# Variants of a minibinder against the PRD domain of the anthrax toxin regulator

The starting design was a three-helix minibinder of 64 residues. It sat against the PRD domain of the anthrax toxin expression trans-acting positive regulator from Bacillus anthracis.

Target sequence: PFPYINKQNITDLINKMEKILNVQMYTYSKHKLCVLFAITISRLLSGNTIDNVSGLILVNKNDDHYKTVASITSELQNSFGVTLHETEISFLALALLLSLGNSITT

Starting design: SPSPYEIIVRFFKALLKGTTPEARKAQAKKSIPKLKKLLKEIPKKEKQARKHAKIVIKINEKQL

Folding the sequences together gives this model.
Amino acid sequence: PFPYINKQNITDLINKMEKILNVQMYTYSKHKLCVLFAITISRLLSGNTIDNVSGLILVNKNDDHYKTVASITSELQNSFGVTLHETEISFLALALLLSLGNSITT
Amino acid sequence: SPSPYEIIVRFFKALLKGTTPEARKAQAKKSIPKLKKLLKEIPKKEKQARKHAKIVIKINEKQL
């Protein structure tokens, strides 16, 4: 769906996050997560960030999902030429959490 | 059946799929009245659920 975004690089990052969390996603869930990552990268390439309006819906910094996304942020930024701010990391962490079937309250 | 948290998360995901401000504005216009109706239906003693609904409403309102 985003021909200018290398899908394999996103898949490699997701595989790395699976190893960090010691989980395996179903193929369909992994595909949907890839799409959400691609959408985020596309927004960032266009300079179109979503403002942080609250920390209450965001996955906080102490959550393993946040830590996991944060751990691959440098690689993501280098691979796609984007800058990820804390708000975007929190959004991707929420996407990862939902792809694993975990609740927001974890 | 979907919980209030699941419904709220669905609206947040729908907003995130918008790659342009115009797409997010259109989605927000659709979502805000539905989220406000949900907020009215959540019992006042369910403070956490009401708080999450208010947050997602604010996020959508900022797209307008």
């Amino acid at each position: 769906p985003f021909p200018y975004i290398n899908k394999q690089n996103i898949t490699d990052l997701i595989n790395k996050m699976e190893k960090i969390l010691n989980v395996q996603m179903y193929t369909y869930s992994k595909h949907k997560l890839c799409v959400l990552f691609a959408i985020t990268i596309s927004r960032l390439l266009s300079g179109n960030t979503i403002d942080n309006v609250s920390g209450l819906i965001l996955v906080n910094k102490n959550d393993d999902h946040y830590k996991t996304v944060a751990s691959i942020t440098s690689e993501l930024q280098n691979s796609f030429g984007v800058t990820l701010h804390e708000t975007e990391i929190s959004f991707l962490a929420l996407a990862l959490l939902l792809s694993l079937g975990n609740s927001i309250t974890t | 059946s979907p919980s209030p948290y699941e419904i709220i998360v669905r609206f947040f995901k729908a907003l995130l799929k918008g790659t342009t401000p115009e797409a997010r504005k259109a989605q927000a216009k659709k979502s805000i009245p539905k989220l406000k109706k949900l907020l009215k239906e959540i019992p006042k003693k369910e403070k956490q659920a009401r708080k999450h609904a208010k947050i997602v409403i604010k996020i959508n309102e900022k797209q307008l």

Binder helix 1 lay on a hydrophobic patch, with Val9 and Lys13 against target Leu98, Phe12 against target Phe91 and Leu94, and Leu16 against target Phe91. Thr19, in the following loop, touched target Ile39. Helix 2 placed Arg24 near the like-charged target Arg43, while Ile55 and Lys62 of helix 3 met target Leu56 and Val53, respectively.

All structures and binding effects described here were computed, not measured in a laboratory. Each variant was built from and compared with the reference, the best design up to that point.

## I55A + N60L

Given I55A + N60L, the variant was expected to fall short of the starting design in binding. Ala55 shortened the side chain that had rested on target Leu56, while Asn60 had had no steady partner. Lost packing may have contributed, but the variant could not be placed reliably.

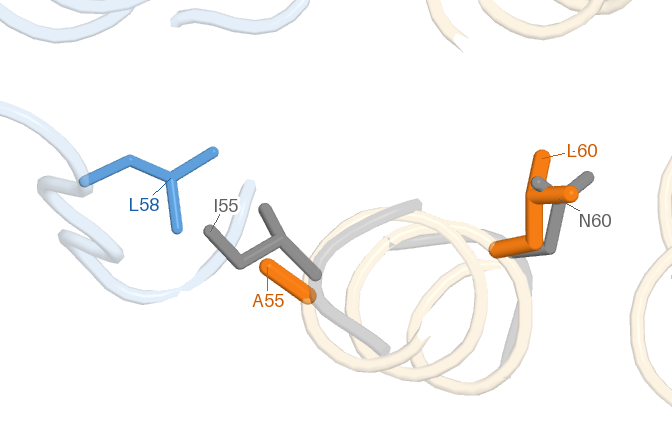
I55A + N60L near target Leu58, with the old binder laid onto the new pose (old side chains gray, new orange, target residues blue). Each close-up shows one of several predicted models, with close polar atoms joined by dashes; some don't hold up in repeat predictions, and the text doesn't count them.

## F12L + K17A + K62A

In the predictions, F12L + K17A + K62A performed far better than the starting design. Leu12 met target Leu94 and Ala95, Ala17 settled on target Ile39, which the lysine had only grazed, and Ala62 stayed on target Val53. The binder shifted, bringing Tyr5 to target Gly101 and Ile8 to target Leu98, and the Leu16 backbone formed a hydrogen bond with target Arg43.

Smaller side chains perhaps allowed closer seating, although no single mutation could be credited. This variant became the reference.

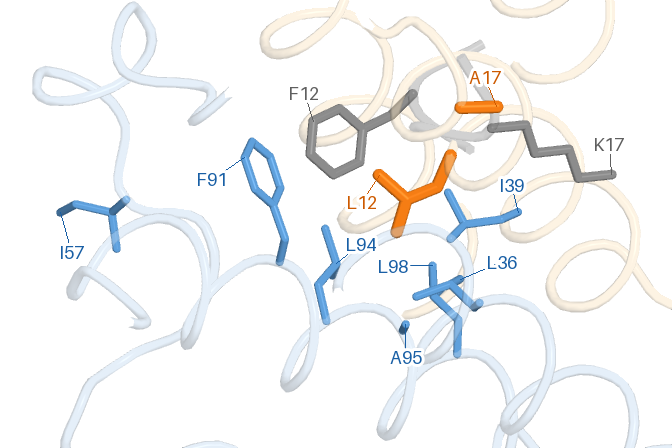
F12L and K17A among target Ile39, Phe91, Leu94 and Ala95.

## E6W + A17I + I55V

E6W + A17I + I55V was a heavy loser in predicted binding. Glu6 had brushed target Tyr28, Ala17 had met target Ile39, and Ile55 had lain on target Leu58. Added bulk on helix 1 may have obstructed seating, but no dependable arrangement emerged to show it.

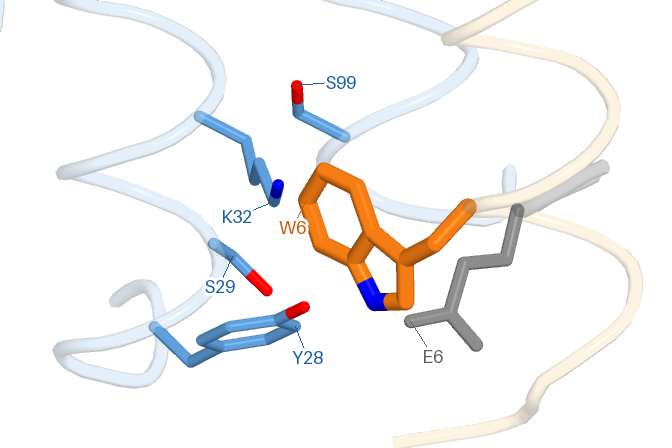
E6W near target Tyr28, Ser29, Lys32 and Ser99.

## G18K + H52A

With G18K + H52A, modelled target engagement was comparable to that of the reference. Position 18 still only skimmed target Arg43. Position 52 traded target Leu97 and Leu98 for Ile104, while binder Glu6 reached target Lys32 and binder Gln48 hydrogen-bonded to target Ser103. Gains possibly offset losses, and neither mutation was kept.

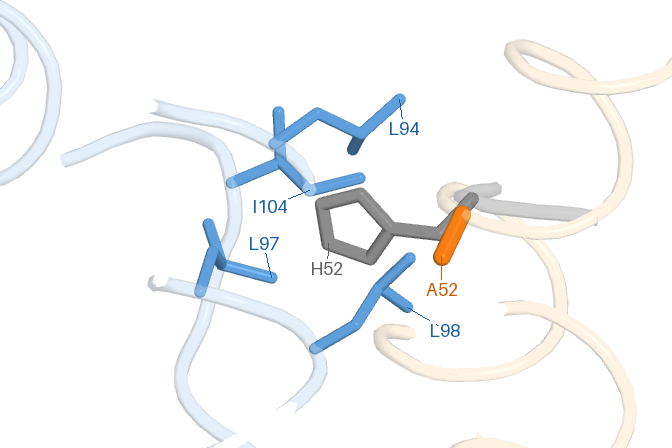
H52A with target Leu94, Leu97, Leu98 and Ile104.

## Y5Q + L12F + L16W

For Y5Q + L12F + L16W, computed binding deteriorated sharply. The binder sat differently, with position 12 moving from target Leu94 and Ala95 to Leu98. Gln5 and Trp16 found no steady partners, whereas Tyr5 had touched target Leu98 and Gly101, and Leu16 had covered target Leu36 and Phe91. The larger rings may not have fitted where the leucines had.

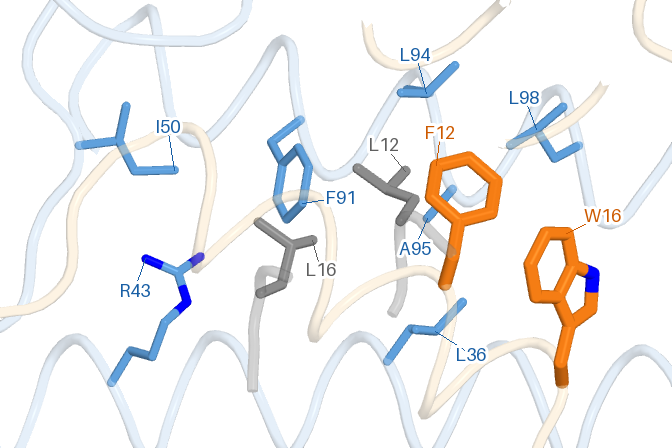
L12F and L16W among target Leu36, Arg43, Phe91, Leu94 and Leu98.

## T19N + A62M + Q63N

Built from the reference, T19N + A62M + Q63N was predicted to be much the weaker binder. Thr19 had hydrogen-bonded through its backbone to target Asn48, Ala62 had touched target Val53, and Gln63 had hydrogen-bonded to target Asn52. All had thus faced target loop residues, but the variant's placement was too uncertain to assign blame.

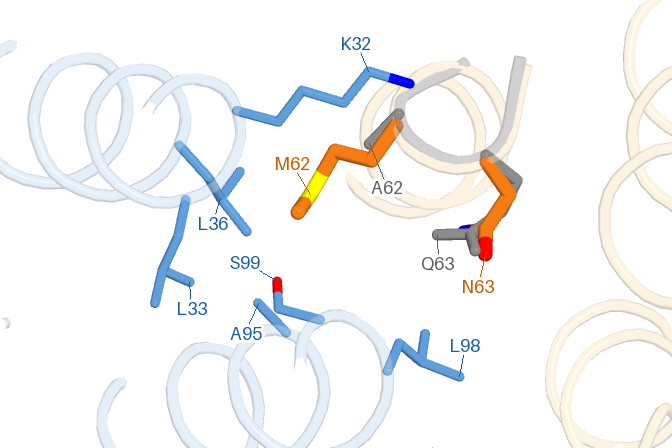
A62M and Q63N near target Lys32, Leu36 and Leu98, with the old binder laid onto the new pose.

## T19V

Given T19V alone, the variant was expected to bind far less well than the reference. No trustworthy bound arrangement was found. Valine resembles threonine in shape but lacks its hydroxyl. Because the bond to target Asn48 had come from the backbone, the hydroxyl may have acted indirectly, by shaping the binder's loop.

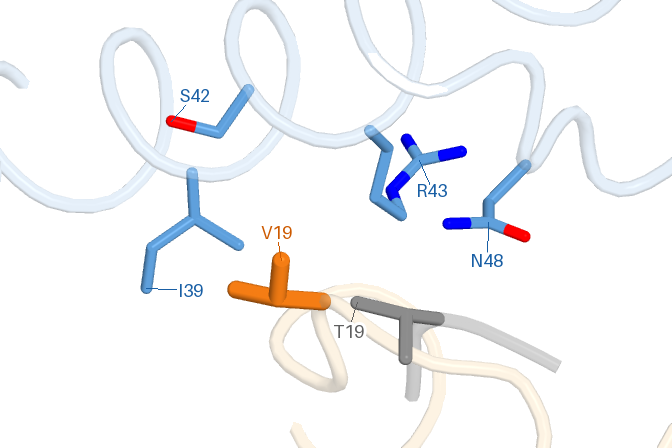
T19V beside target Ile39, Ser42, Arg43 and Asn48.

## K13A + A17R + A62S

Against the target, K13A + A17R + A62S was predicted to perform far worse than the reference. Ala13 removed a positive charge near target Lys32 but lost target Ile39. Arg17 and Ser62 kept their predecessors' partners. Helix 3 gave up contacts with target Asn52, Leu56 and Leu58, and binder Arg24 approached target Arg43. These wider changes plausibly outweighed any charge relief.

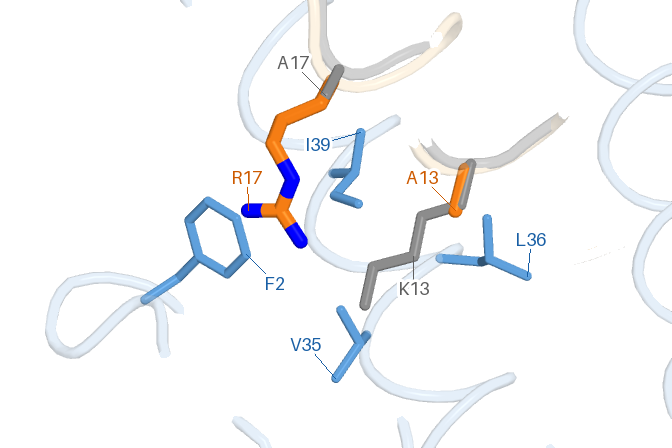
K13A and A17R near target Val35, Leu36 and Ile39.

## Y5I

Y5I lost by a wide margin in computed binding. Tyr5 had lain across target Leu98 and Gly101, whereas the isoleucine variant had no convincing placement. A side chain branched close to the backbone may have suited this spot poorly.

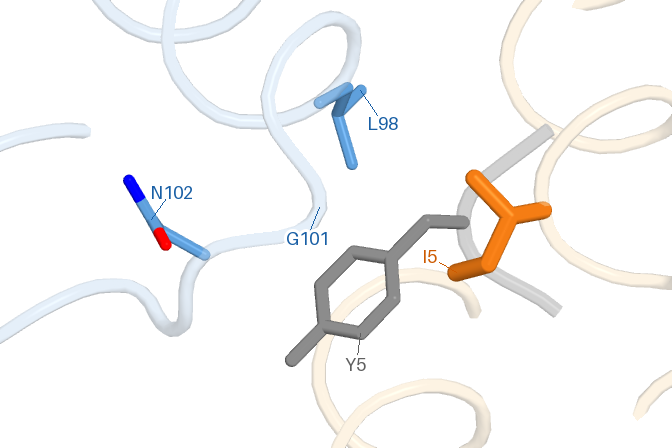
Y5I beside target Leu98, Gly101 and Asn102.

## T19N + H52Y + V56Y

With T19N + H52Y + V56Y, predicted engagement was greatly reduced. Asn19 kept the backbone bond to target Asn48. Tyr52 added target Leu94 to the histidine's contacts, and Tyr56 found no steady partner. Meanwhile, binder Leu12 lost target Leu94 and binder Ile55 lost target Leu58. Crowding by Tyr52 was one possible cause, and the removal of Thr19 another.

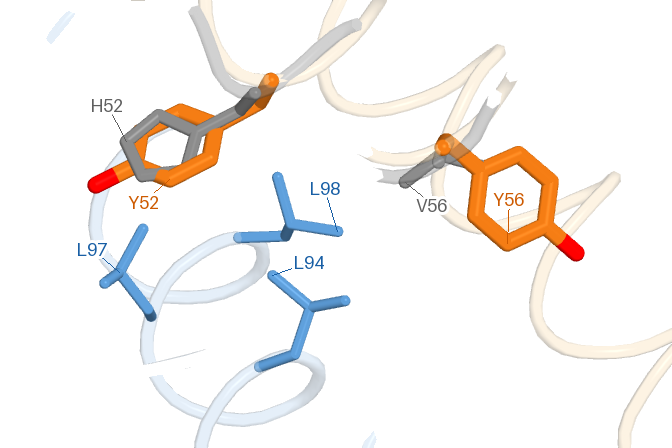
H52Y and V56Y with target Leu94, Leu97 and Leu98.

## Y5Q + T19S

For Y5Q + T19S, modelled binding deteriorated severely. Gln5 retained target Leu98 and hydrogen-bonded to the backbone of target Asn102, while Ser19 kept the bond to target Asn48. Despite new contacts with target Ile104 and Thr106, binder Ile8, His52 and Ile55 lost target Leu98, Leu97 and Leu58, respectively, and binder Arg24 neared target Arg43. Polar bonds apparently could not make up for that packing.

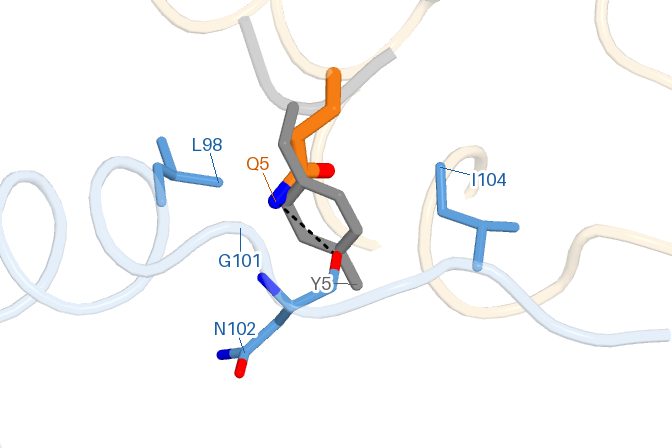
Y5Q near target Leu98, Gly101, Asn102 and Ile104.

## K58W + Q63T

K58W + Q63T was computed to be a far weaker binder than the reference. Binder Lys58 had rested on target Leu56, and Gln63 had bonded to target Asn52. In a different binding arrangement, Trp58 met target Ile39 and Thr63 scarcely reached target Lys32 and Leu98. Helix 3 seemed to have lost its hold on the target loop.

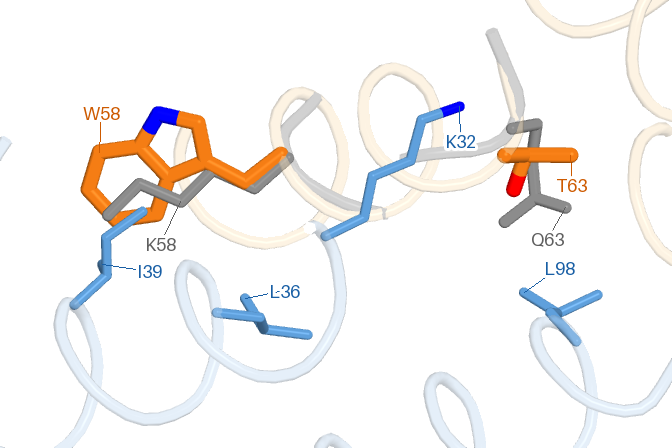
K58W + Q63T near target Lys32, Ile39 and Leu98, with the old binder laid onto the new pose.

## V9S + L16H

Given V9S + L16H, binding was expected to fall far short of the reference. Val9 had covered target Leu98, and Leu16 had covered target Leu36 and Phe91. The variant could not be positioned with confidence, consistent with the cost of burying polar groups against a hydrophobic surface.

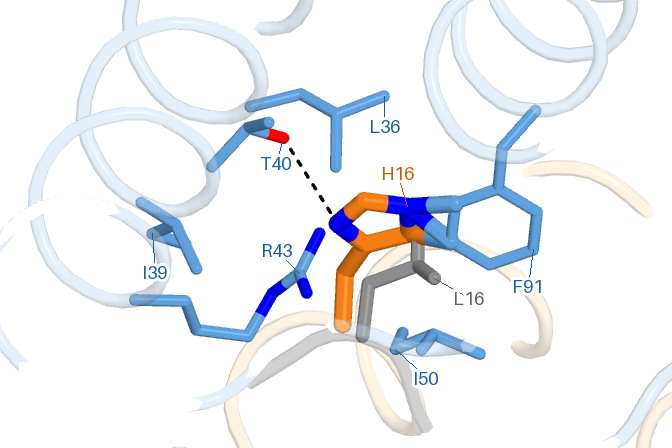
L16H among target Leu36, Ile39, Arg43 and Phe91.

## G18E

G18E performed worse than the reference in predicted binding. Like glycine, glutamate hardly touched target Arg43, and no salt bridge formed. Binder Tyr5 and Glu6 even gained contacts with target Asn102 and Tyr28, so the contacts did not explain the decline.

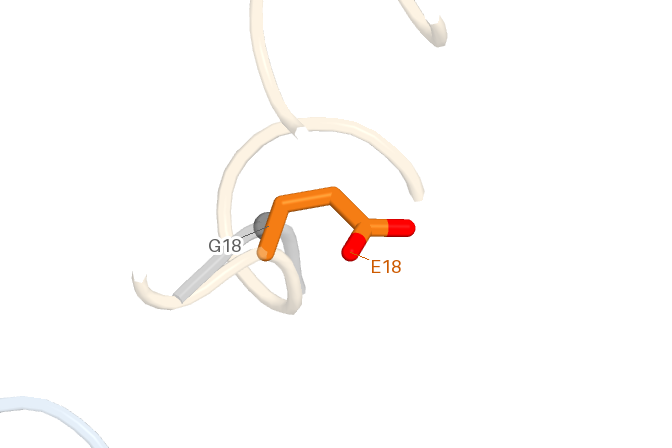
G18E, with no target residue close enough to be drawn.

## R10N + K13E

R10N + K13E was a winner in modelled binding. Arg10 had lacked a steady partner, and Lys13 had held a positive charge near target Lys32. Asn10 now hydrogen-bonded to that lysine, and Glu13 formed a salt bridge with it while retaining target Leu36 and Ile39. Binder Val9 also reached it.

Turning repulsion into attraction probably helped, although neither mutation was tested alone. Both were carried into the new reference.

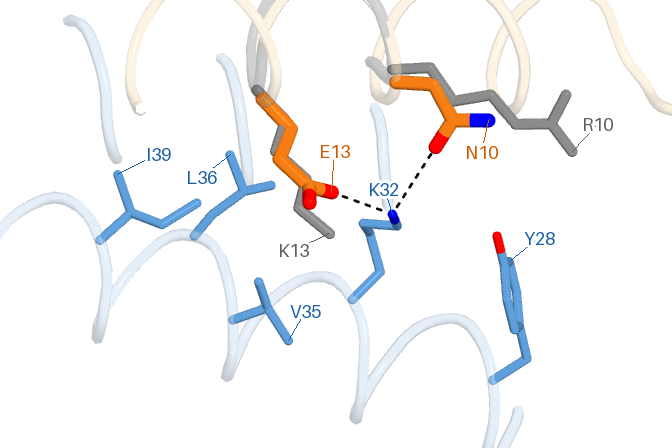
R10N + K13E with target Tyr28, Lys32, Leu36 and Ile39.

## H52L

With H52L, predicted engagement improved relative to the new reference. Leucine met target Leu97 and Leu98, as histidine had. Binder Ile55 gained target Leu94, and the Ala62 backbone bonded to target Asn52. Glu13 lost its packing against target Lys32 but kept the salt bridge. An aliphatic side chain likely matched this leucine-rich patch better than a polar ring, and the variant became the reference.

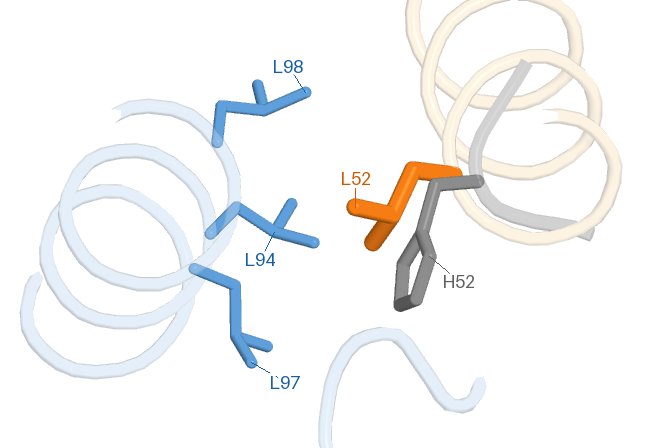
H52L against target Leu94, Leu97 and Leu98.

## I59V

For I59V, computed binding persisted about unchanged. The shorter valine kept target Phe91 but lost target Leu58. Backbone bonds from Thr19 and Ala62 disappeared, while Leu12 gained target Leu98 and Ala62 regained target Val53. These changes seemingly balanced, and Ile59 was retained.

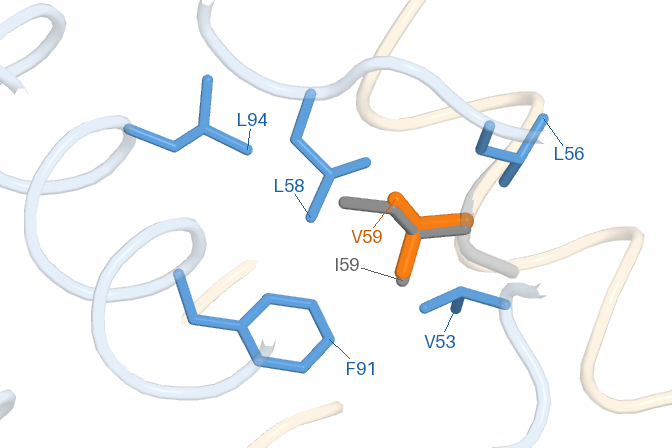
I59V among target Val53, Leu56, Leu58 and Phe91.

## Y5Q

Built from the reference, Y5Q was predicted to bind neither appreciably more strongly nor more weakly. Glutamine kept target Leu98 but gave up target Gly101 and Asn102, so the ring appeared dispensable here. This suggested that the earlier Y5Q variants had suffered from their accompanying mutations, although the reference had since changed. Tyr5 stayed.

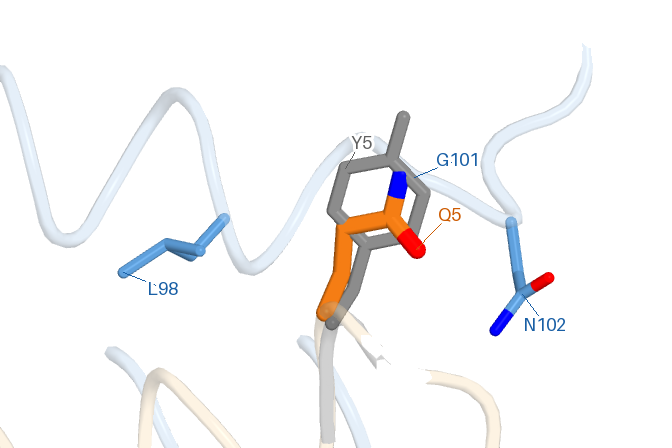
Y5Q beside target Leu98, Gly101 and Asn102.

## R10N + F12L + K13E + K17A + H52L + K62A

The best design overall was the H52L variant, which carried these six mutations. It had a confidently modelled interface and was predicted to bind far better than the start.

Final design: SPSPYEIIVNFLEALLAGTTPEARKAQAKKSIPKLKKLLKEIPKKEKQARKLAKIVIKINEAQL

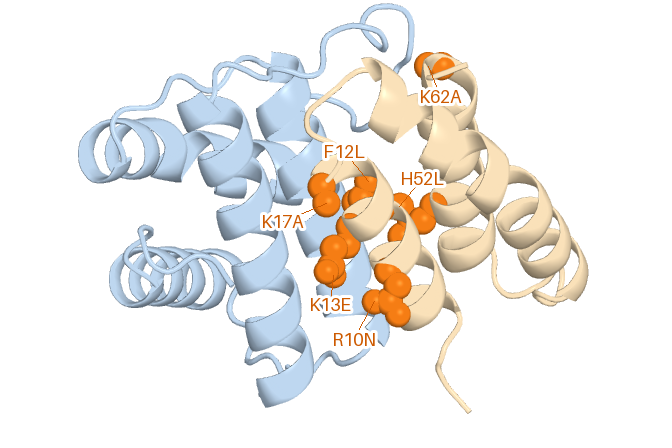
The whole final complex, with the target pale blue, the binder pale orange and the side chains that differ from the start as orange spheres.

## What the predictions favored

The predictions favored compact hydrophobic side chains against the target surface formed by Leu36, Ile39, Leu58, Phe91, Leu94, Leu97 and Leu98. Binder Ile8, Val9, Leu12, Leu16 and Ala17 supplied them from helix 1, and Leu52, Ile55 and Ile59 from helix 3. Position 59 also tolerated valine, and position 5 accepted tyrosine or, in the final background, glutamine.

Around this core, the favored residues were polar: Asn10 and Glu13 facing target Lys32, Gln63 facing target Asn52, and Thr19 near target Asn48. Every variant that replaced Thr19 fared far worse, even when its backbone bond survived.

Among single mutations, the predictions argued against Y5I, T19V and, less strongly, G18E. With less certainty, because the mutations came in groups, they disfavored positive charge beside target Lys32, bulky side chains at binder positions 12, 16 and 17, and polar ones at positions 9 and 16.